Q: This minibinder has 94 residues, and its target is a HIT family protein from Streptomyces sp. PT12, possibly a single domain of it. What chemical problem does the site pose? The chains are these.
Target sequence: MDLVAYERRVRNGPCFLCAMAAEDPAYRREHEVIHEDAEHMVFLARWATLPGTLLLAPKAHVEGVVRDLAEAAYARLTLLVRRAALALDAVLRPERTHLLSLGSQQGNAHVHWHVAGLPRGVPYEQRQYHALMAENGVLEPTREEKAALADRLRAAFPGP
Starting binder: MRRKPPQAPEDVPPGSRAEHRRELERILRKHTDLTEEEIRAIVAALLERVAPVPPGGAAPVEHGDRVYQIRRMPDGRLRLAIWPLEDALEILPQ

A: The site is mixed. The target offers acids (Glu135, Glu140), bases (Arg9, Arg46), aromatic rings (Tyr6, Trp47, Tyr129) and greasy patches (Val138, Leu139), along with exposed backbone that can hydrogen-bond. A binder has to match charge with opposite charge and cover the rings without stranding polar groups. Structures and effects alike are computed, not measured: each effect rests on how a structure prediction model scores the interface.

Q: Binder Glu62, in strand 2, packs on the target's Ala5 and Tyr6, hydrogen-bonds to Tyr6 backbone and pairs with Arg9. Arg71, in strand 3, packs on Met133 and pairs with Glu135. What do glutamate 62 to alanine and arginine 71 to leucine do to binding?

A: They are predicted to weaken it greatly, so the starting design remains the working design. The model gives no trustworthy placement, so new contacts can't be read. Both substitutions remove a charge that faced an opposite one, which may be the reason.

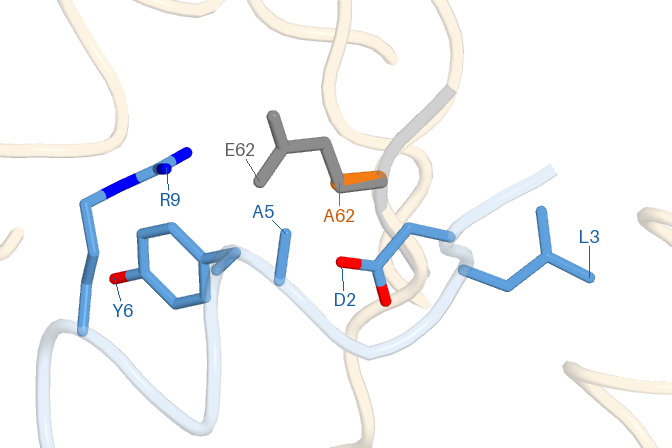
Glutamate 62 to alanine, laid onto the earlier design's pose, with the old side chain gray, the new one orange and target residues including Ala5, Tyr6 and Arg9 blue. The close-ups each come from a single predicted structure, whose polar contacts are dashed; the text follows the consensus of the predictions, so the two can differ.

Q: Take glutamate 62 to glutamine with histidine 63 to tyrosine. His63, the next residue in strand 2, packs on the target's Met1. Does predicted binding get better or worse?

A: Much worse, most likely, and the variant is dropped. Again no reliable pose emerges. Glutamine is close to glutamate in size but uncharged, so losing the attraction to the target's Arg9 may matter, though the tyrosine could equally contribute.

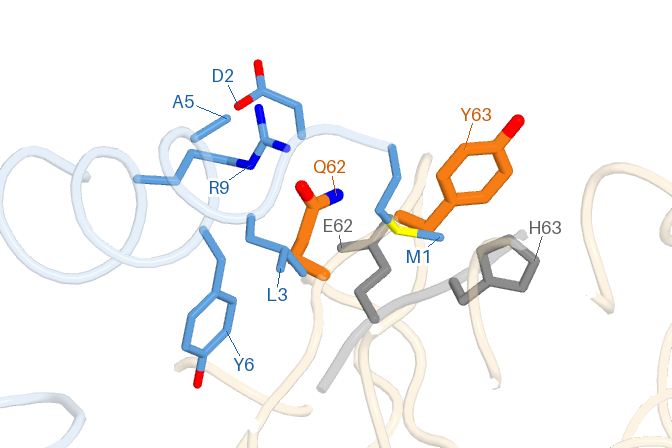
Glutamate 62 to glutamine and histidine 63 to tyrosine, near target residues Met1, Ala5, Tyr6 and Arg9.

Q: Next come proline 5 to tyrosine, proline 9 to valine, histidine 20 to arginine and alanine 41 to glutamine. Pro5, in a loop, and Pro9, in strand 1, pack on the target's Glu135; Ala41, in helix 2, packs on Met1; His20 has no steady contact. Is the result a stronger or weaker binder?

A: Stronger, by prediction, and all four substitutions carry forward into a new working design. Tyr5 now packs on the target's Asn136 and Gly137, while Val9 and Gln41 make only marginal contact and Arg20 none. The larger aromatic surface at 5 may help, but nothing isolates it from the other three.

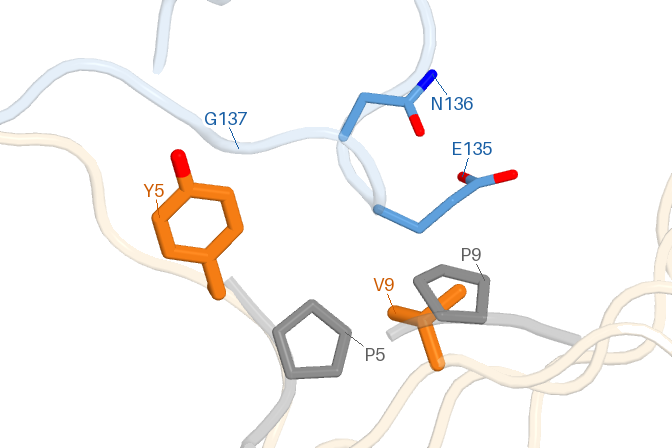
Proline 5 to tyrosine and proline 9 to valine, near target residues Glu135, Asn136 and Gly137.

Q: Lys4, in the N-terminal loop, packs on the target's Trp47, Val138 and Glu140 and shares a backbone hydrogen bond with Val138. Glu90, in helix 3, pairs with Arg46 and packs on Trp47. Do lysine 4 to tyrosine and glutamate 90 to tryptophan make a weaker binder?

A: Yes, a weaker one is expected, and the working design stands. Tyr4 keeps the backbone bond but loses Trp47; Trp90 packs on Tyr27 and Trp47 but cannot pair with Arg46. Replacing two charged side chains with rings probably costs more attraction than the added surface returns.

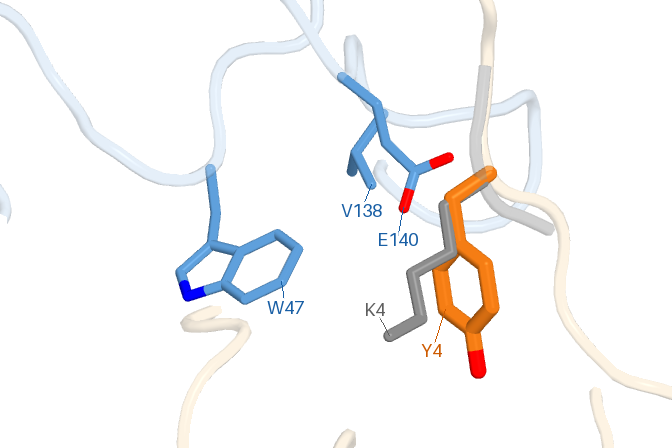
Lysine 4 to tyrosine, near target residues Trp47, Val138 and Glu140.

Q: State how lysine 4 to valine, proline 6 to leucine, leucine 85 to tyrosine and glutamine 94 to isoleucine alter the interaction. Pro6 packs on the target's Glu135, and Leu85, in helix 3, only grazes Tyr6 and Arg9. Gln94, at the C-terminus, packs on Phe16, and its backbone bonds to His112 and His114.

A: The interaction is severely diminished in the model, and none of the four is kept. With no dependable pose, the contacts cannot say which one is to blame. Valine's lack of charge near the target's Glu140 is one possible factor.

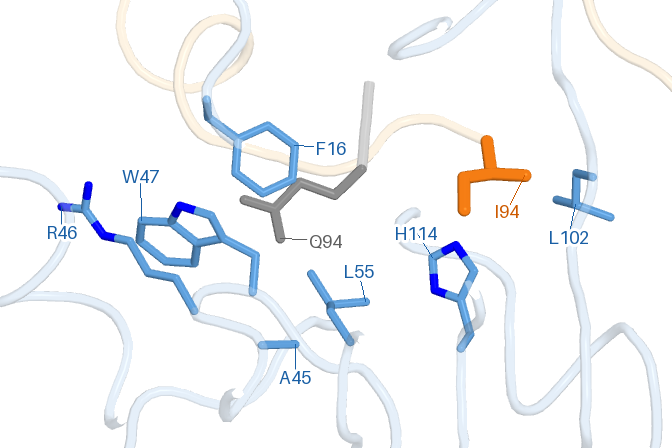
Glutamine 94 to isoleucine, laid onto the earlier design's pose, near target residues including Phe16, Trp47, Leu55 and His114.

Q: Now lysine 4 to arginine, glutamine 41 to asparagine, leucine 92 to phenylalanine and proline 93 to leucine. Leu92, in helix 3, grazes the target's Tyr6 and Ala134; Pro93 packs on Val10 and Gly107 and shares a backbone hydrogen bond with Asn108. Does this variant retain less predicted affinity than the working design?

A: No, about the same, so the working design stays as it is. Arg4 keeps Trp47 and the backbone bond and pairs with the target's Glu140. Asn41 packs on Met1 and Phe92 on Ala134, while Leu93 loses Pro93's firm contacts. Gains and losses may simply offset, with the positive charge at 4 preserved.

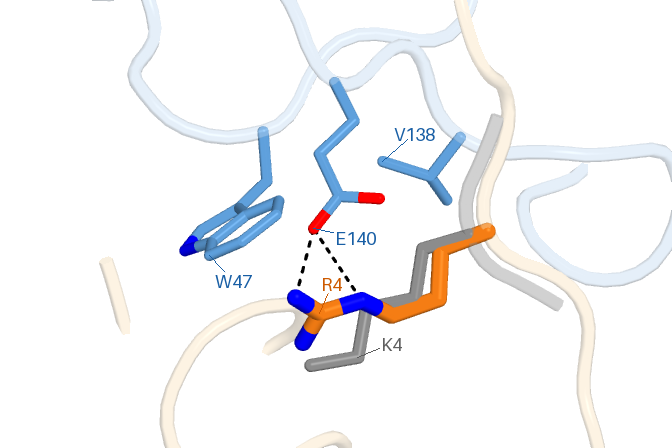
Lysine 4 to arginine, near target residues Trp47, Val138 and Glu140.

Q: What do lysine 4 to threonine, glutamate 62 to leucine, arginine 71 to methionine and leucine 89 to aspartate do to binding? Leu89, in helix 3, packs on the target's Tyr6 and Arg9; the other three hold the contacts already described.

A: A large loss is predicted, and the variant is set aside. No pose is clear enough to show new contacts. Three charged side chains become neutral and a greasy one becomes acidic, so the mismatch is plausibly broad, with no single culprit.

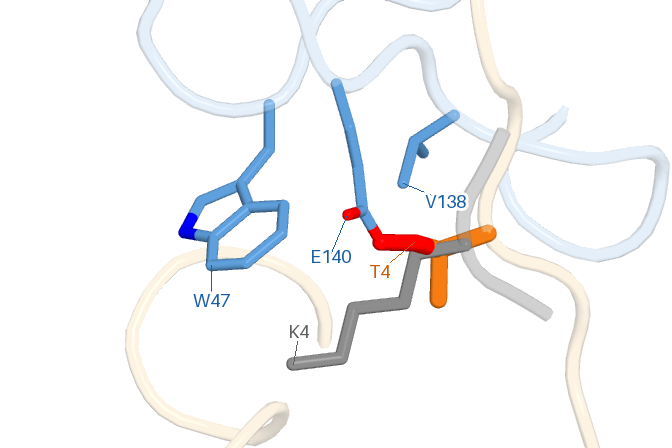
Lysine 4 to threonine, near target residues Trp47, Val138 and Glu140.

Q: Arg49, in helix 2, packs on the target's Leu3, hydrogen-bonds to its backbone and pairs with Glu7. Pro74, in a loop, has no steady contact in the working design. Is binding better or worse with arginine 49 to leucine and proline 74 to phenylalanine?

A: Better, most likely, and both substitutions join the working design. Leu49 still packs on the target's Leu3 but gives up the pairing with Glu7, and Phe74 packs on Tyr129. Greasy and aromatic contact seems to outweigh the lost charge pair, though the two changes can't be separated.

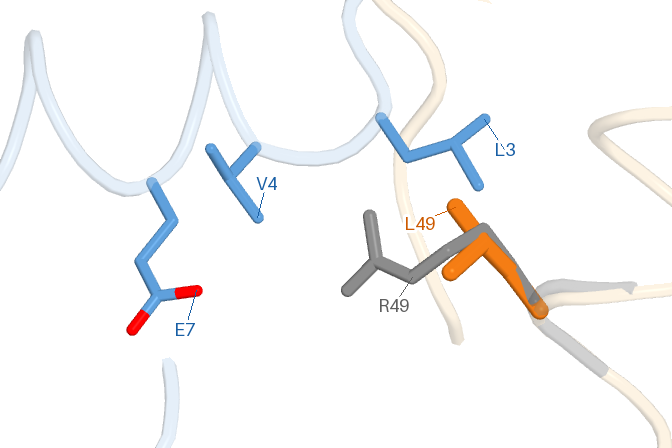
Arginine 49 to leucine, near target residues Leu3, Val4 and Glu7.

Q: Arg2 shares a backbone hydrogen bond with the target's Glu140, and Ile91, in helix 3, packs on Trp47 and Val138. If arginine 2 to tyrosine, arginine 71 to proline, isoleucine 91 to valine and proline 93 to valine were made, would the binder be stronger or weaker?

A: Much weaker, by prediction, so these are not adopted. Tyr2 and Val91 keep their listed contacts. Pro71 still touches the target's Glu135 but loses Met133 and the charge pair, and Val93 keeps only the bond with Asn108. The lost charge at 71 is a likely contributor.

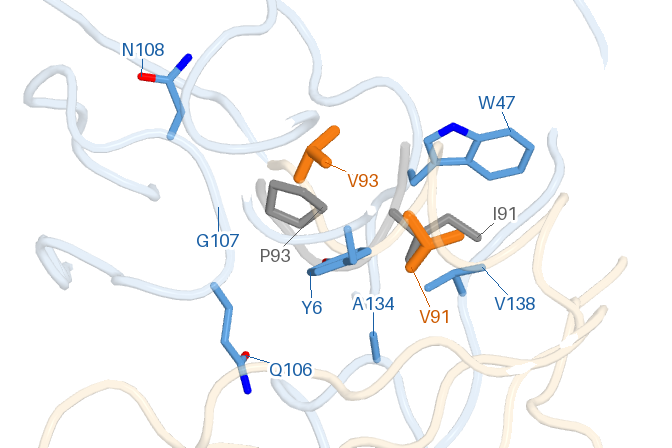
Proline 93 to valine and isoleucine 91 to valine, near target residues including Trp47, Gly107, Asn108 and Val138.

Q: Do tyrosine 5 to glycine and proline 60 to tyrosine make this a weaker binder? Tyr5 packs on the target's Asn136 and Gly137, and Pro60, in strand 2, on Tyr6.

A: Yes, weaker in the model, and the working design is unchanged. Tyr60 keeps Tyr6 and adds the target's Gln106, but Gly5 only grazes Gly137, and neighboring Arg3 and Lys4 each lose a contact. Glycine has no side chain to cover this patch, which may explain the loss.

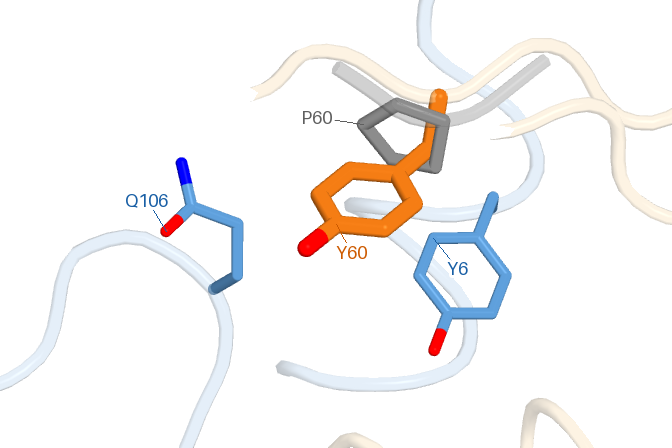
Proline 60 to tyrosine, near target residues Tyr6 and Gln106.

Q: State how methionine 1 to phenylalanine and leucine 92 to valine alter the interaction. Binder Met1 packs on the target's Leu139 and Pro141, while Leu92 grazes Tyr6, Gln106 and Ala134.

A: It is diminished, according to the prediction, and neither change is retained. Yet Phe1 keeps both contacts and adds the target's Glu145, and Val92 packs on Tyr6. The contacts don't account for the drop.

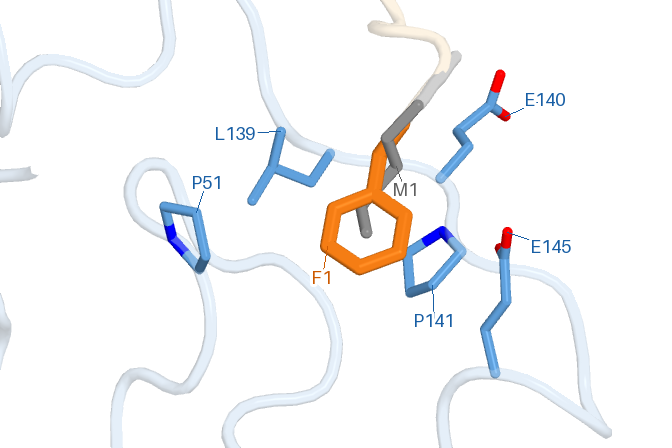
Methionine 1 to phenylalanine, near target residues including Leu139, Glu140, Pro141 and Glu145.

Q: Does a variant with leucine 85 to proline and glutamine 94 to asparagine retain less affinity than the working design? Leu85 now barely reaches the target's Arg9; Gln94 still packs on Phe16, with backbone bonds to His112 and His114.

A: Yes, far less is expected, so the working design holds. The binder shifts on the target, Pro85 touches nothing steadily, and Asn94 packs on Gly103 instead of its former partners. Asparagine's shorter side chain may fit the Phe16 pocket poorly, but proline in a helix could also be responsible.

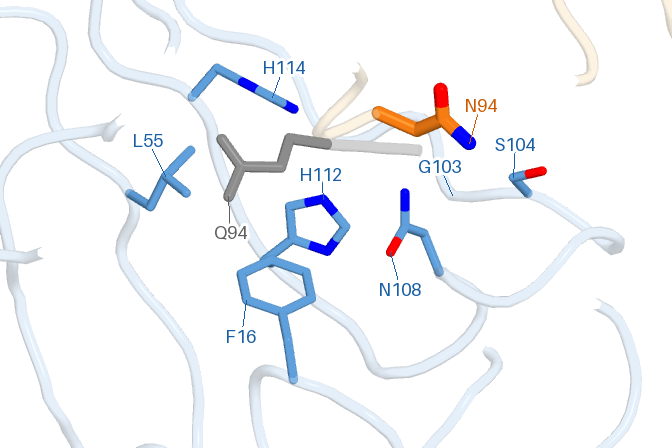
Glutamine 94 to asparagine, near target residues including Phe16, Gly103, His112 and His114.

Q: What do arginine 3 to methionine, isoleucine 42 to valine, leucine 85 to isoleucine and proline 93 to phenylalanine do? Arg3 hydrogen-bonds to the backbone of the target's Thr49 and Gly137 and packs on Gly137, Val138 and Leu139; Ile42, in helix 2, packs on Met1.

A: They weaken predicted binding, and all four are left out. Met3 keeps the packing but loses the hydrogen bonds, Val42 and Ile85 have no steady contact, and Phe93 moves to the target's Tyr6 and Arg9. Methionine's lack of a polar group at 3 is one likely cost among several.

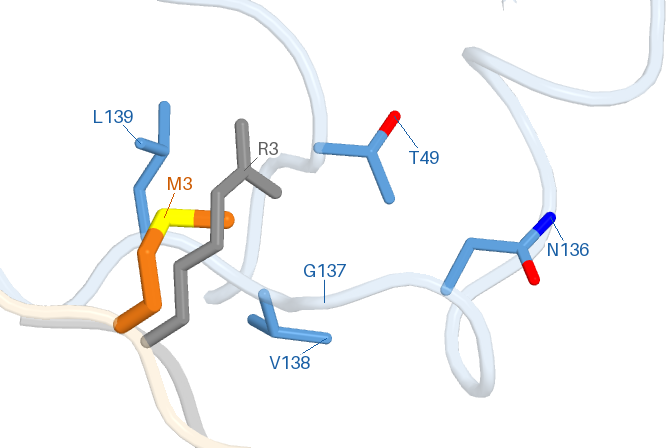
Arginine 3 to methionine, near target residues including Thr49, Gly137, Val138 and Leu139.

Q: Gln69, in strand 3, only grazes the target's Glu135, and Phe74 packs on Tyr129. Is binding better or worse with glutamine 69 to arginine and phenylalanine 74 to tyrosine?

A: Worse, most likely, and the working design remains. Arg69 makes only slight contact with the target's Gln106 and Glu135, and Tyr74 still packs on Tyr129. Nothing in these contacts explains the decline.

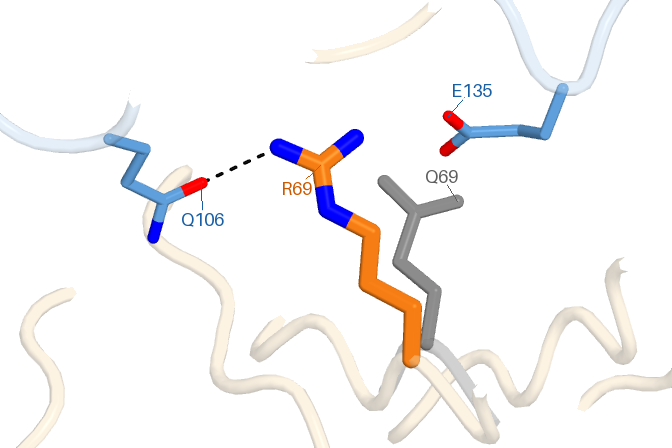
Glutamine 69 to arginine, near target residues Gln106 and Glu135.

Q: With lysine 4 to asparagine, proline 60 to leucine, isoleucine 91 to valine and glutamine 94 to phenylalanine, starting from the contacts already given, is the binder stronger or weaker?

A: Much weaker, the model suggests, and none is carried forward. The pose shifts. Asn4 bonds to the target's Glu140 but loses Trp47, Leu60 keeps Tyr6, Val91 only grazes Tyr6 and Trp47, and Phe94 trades its partners for a faint touch on Leu132. Losing the positive charge at 4 may contribute.

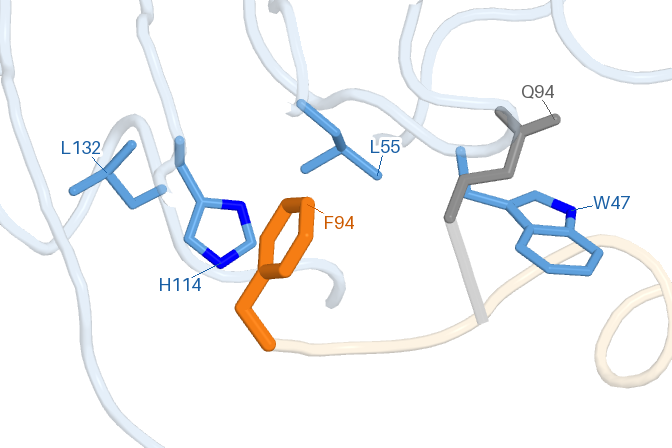
Glutamine 94 to phenylalanine, with the old binder laid onto the new pose, near target residues Trp47, Leu55, His114 and Leu132.

Q: Does changing glutamate 62 to aspartate and alanine 88 to glutamate give a weaker binder? Glu62 keeps its contacts with the target's Ala5, Tyr6 and Arg9, and the backbone of Ala88, in helix 3, bonds to Tyr6.

A: Yes, a weaker one is predicted, and the variant is discarded. The pose moves, Asp62 barely meets Tyr6, and Glu88 pairs with the target's Arg46. Aspartate keeps the charge but is shorter, which may leave Arg9 out of reach.

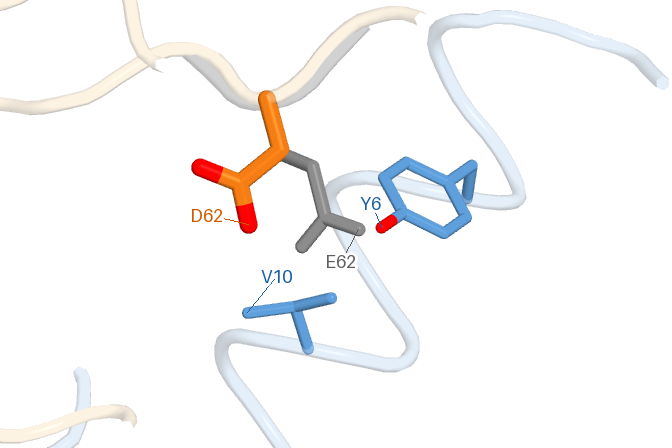
Glutamate 62 to aspartate, with the old binder laid onto the new pose, near target residues Tyr6 and Val10.

Q: State how tyrosine 5 to phenylalanine, glutamate 62 to aspartate, phenylalanine 74 to alanine and leucine 89 to aspartate alter the interaction, given the contacts of Tyr5, Glu62, Phe74 and Leu89 described above.

A: It is strongly diminished by prediction, and the working design stands. Phe5 keeps its contacts, and here Asp62 keeps all of Glu62's and adds the target's Leu3. Ala74 loses Tyr129, and Asp89 swaps packing on Tyr6 for a charge pair with Arg9. The lost greasy and aromatic surface at 74 and 89 is the likelier cause.

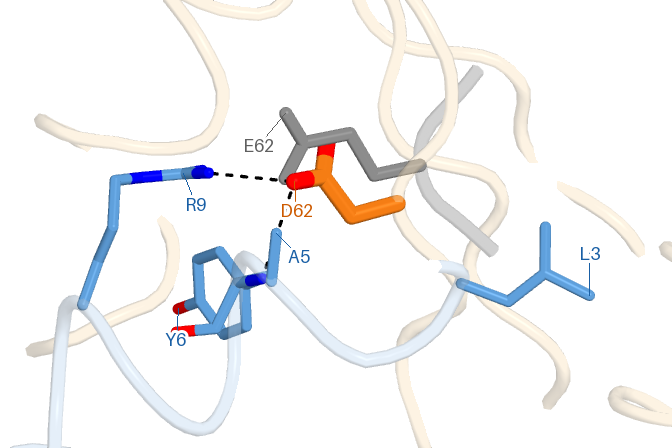
Glutamate 62 to aspartate, near target residues Leu3, Ala5, Tyr6 and Arg9.

Q: Which design is best overall?

A: The one carrying tyrosine 5, valine 9, arginine 20, glutamine 41, leucine 49 and phenylalanine 74. Its predicted gain over the starting design is large.
Best design: MRRKYPQAVEDVPPGSRAERRRELERILRKHTDLTEEEIRQIVAALLELVAPVPPGGAAPVEHGDRVYQIRRMFDGRLRLAIWPLEDALEILPQ

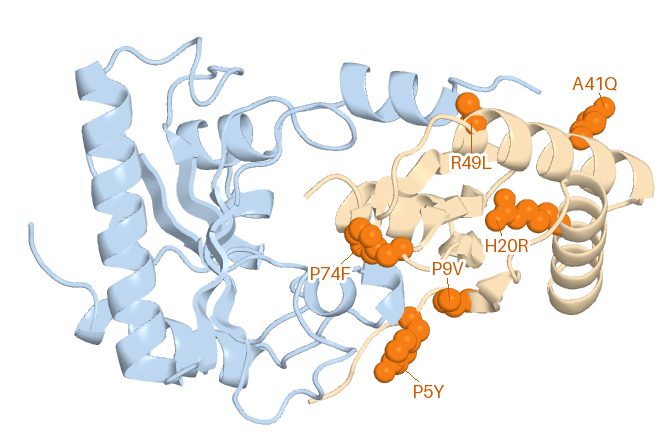
The whole complex, with the target pale blue, the binder pale orange and the side chains that differ from the start shown as orange spheres.

Q: What does this target want from a binder?

A: Every variant combines substitutions, so these are leanings, not proofs. The predictions favor glutamate at 62, facing the target's Tyr6 and Arg9, and arginine at 71, facing Met133 and Glu135; every replacement tried at either comes with a loss. Position 4, near Trp47 and Glu140, seems to want a long, positive side chain: arginine holds steady in company, while tyrosine, valine, threonine and asparagine all appear in weaker variants. Arginine at 3 supplies hydrogen bonds to target backbone that methionine cannot.

Aromatic side chains look suitable at 5, over Asn136 and Gly137, and at 74, over Tyr129. Greasy ones suit 49, against Leu3, and 89, against Tyr6. Glutamine at 94 is best left alone, since isoleucine, asparagine and phenylalanine all accompany large losses. What to avoid is neutralizing the charges at 4, 62 and 71, putting an acid at 89, or trimming 5 or 74 to a small residue. Preserved contacts are no guarantee either: some variants keep most of theirs and are still predicted to bind less well.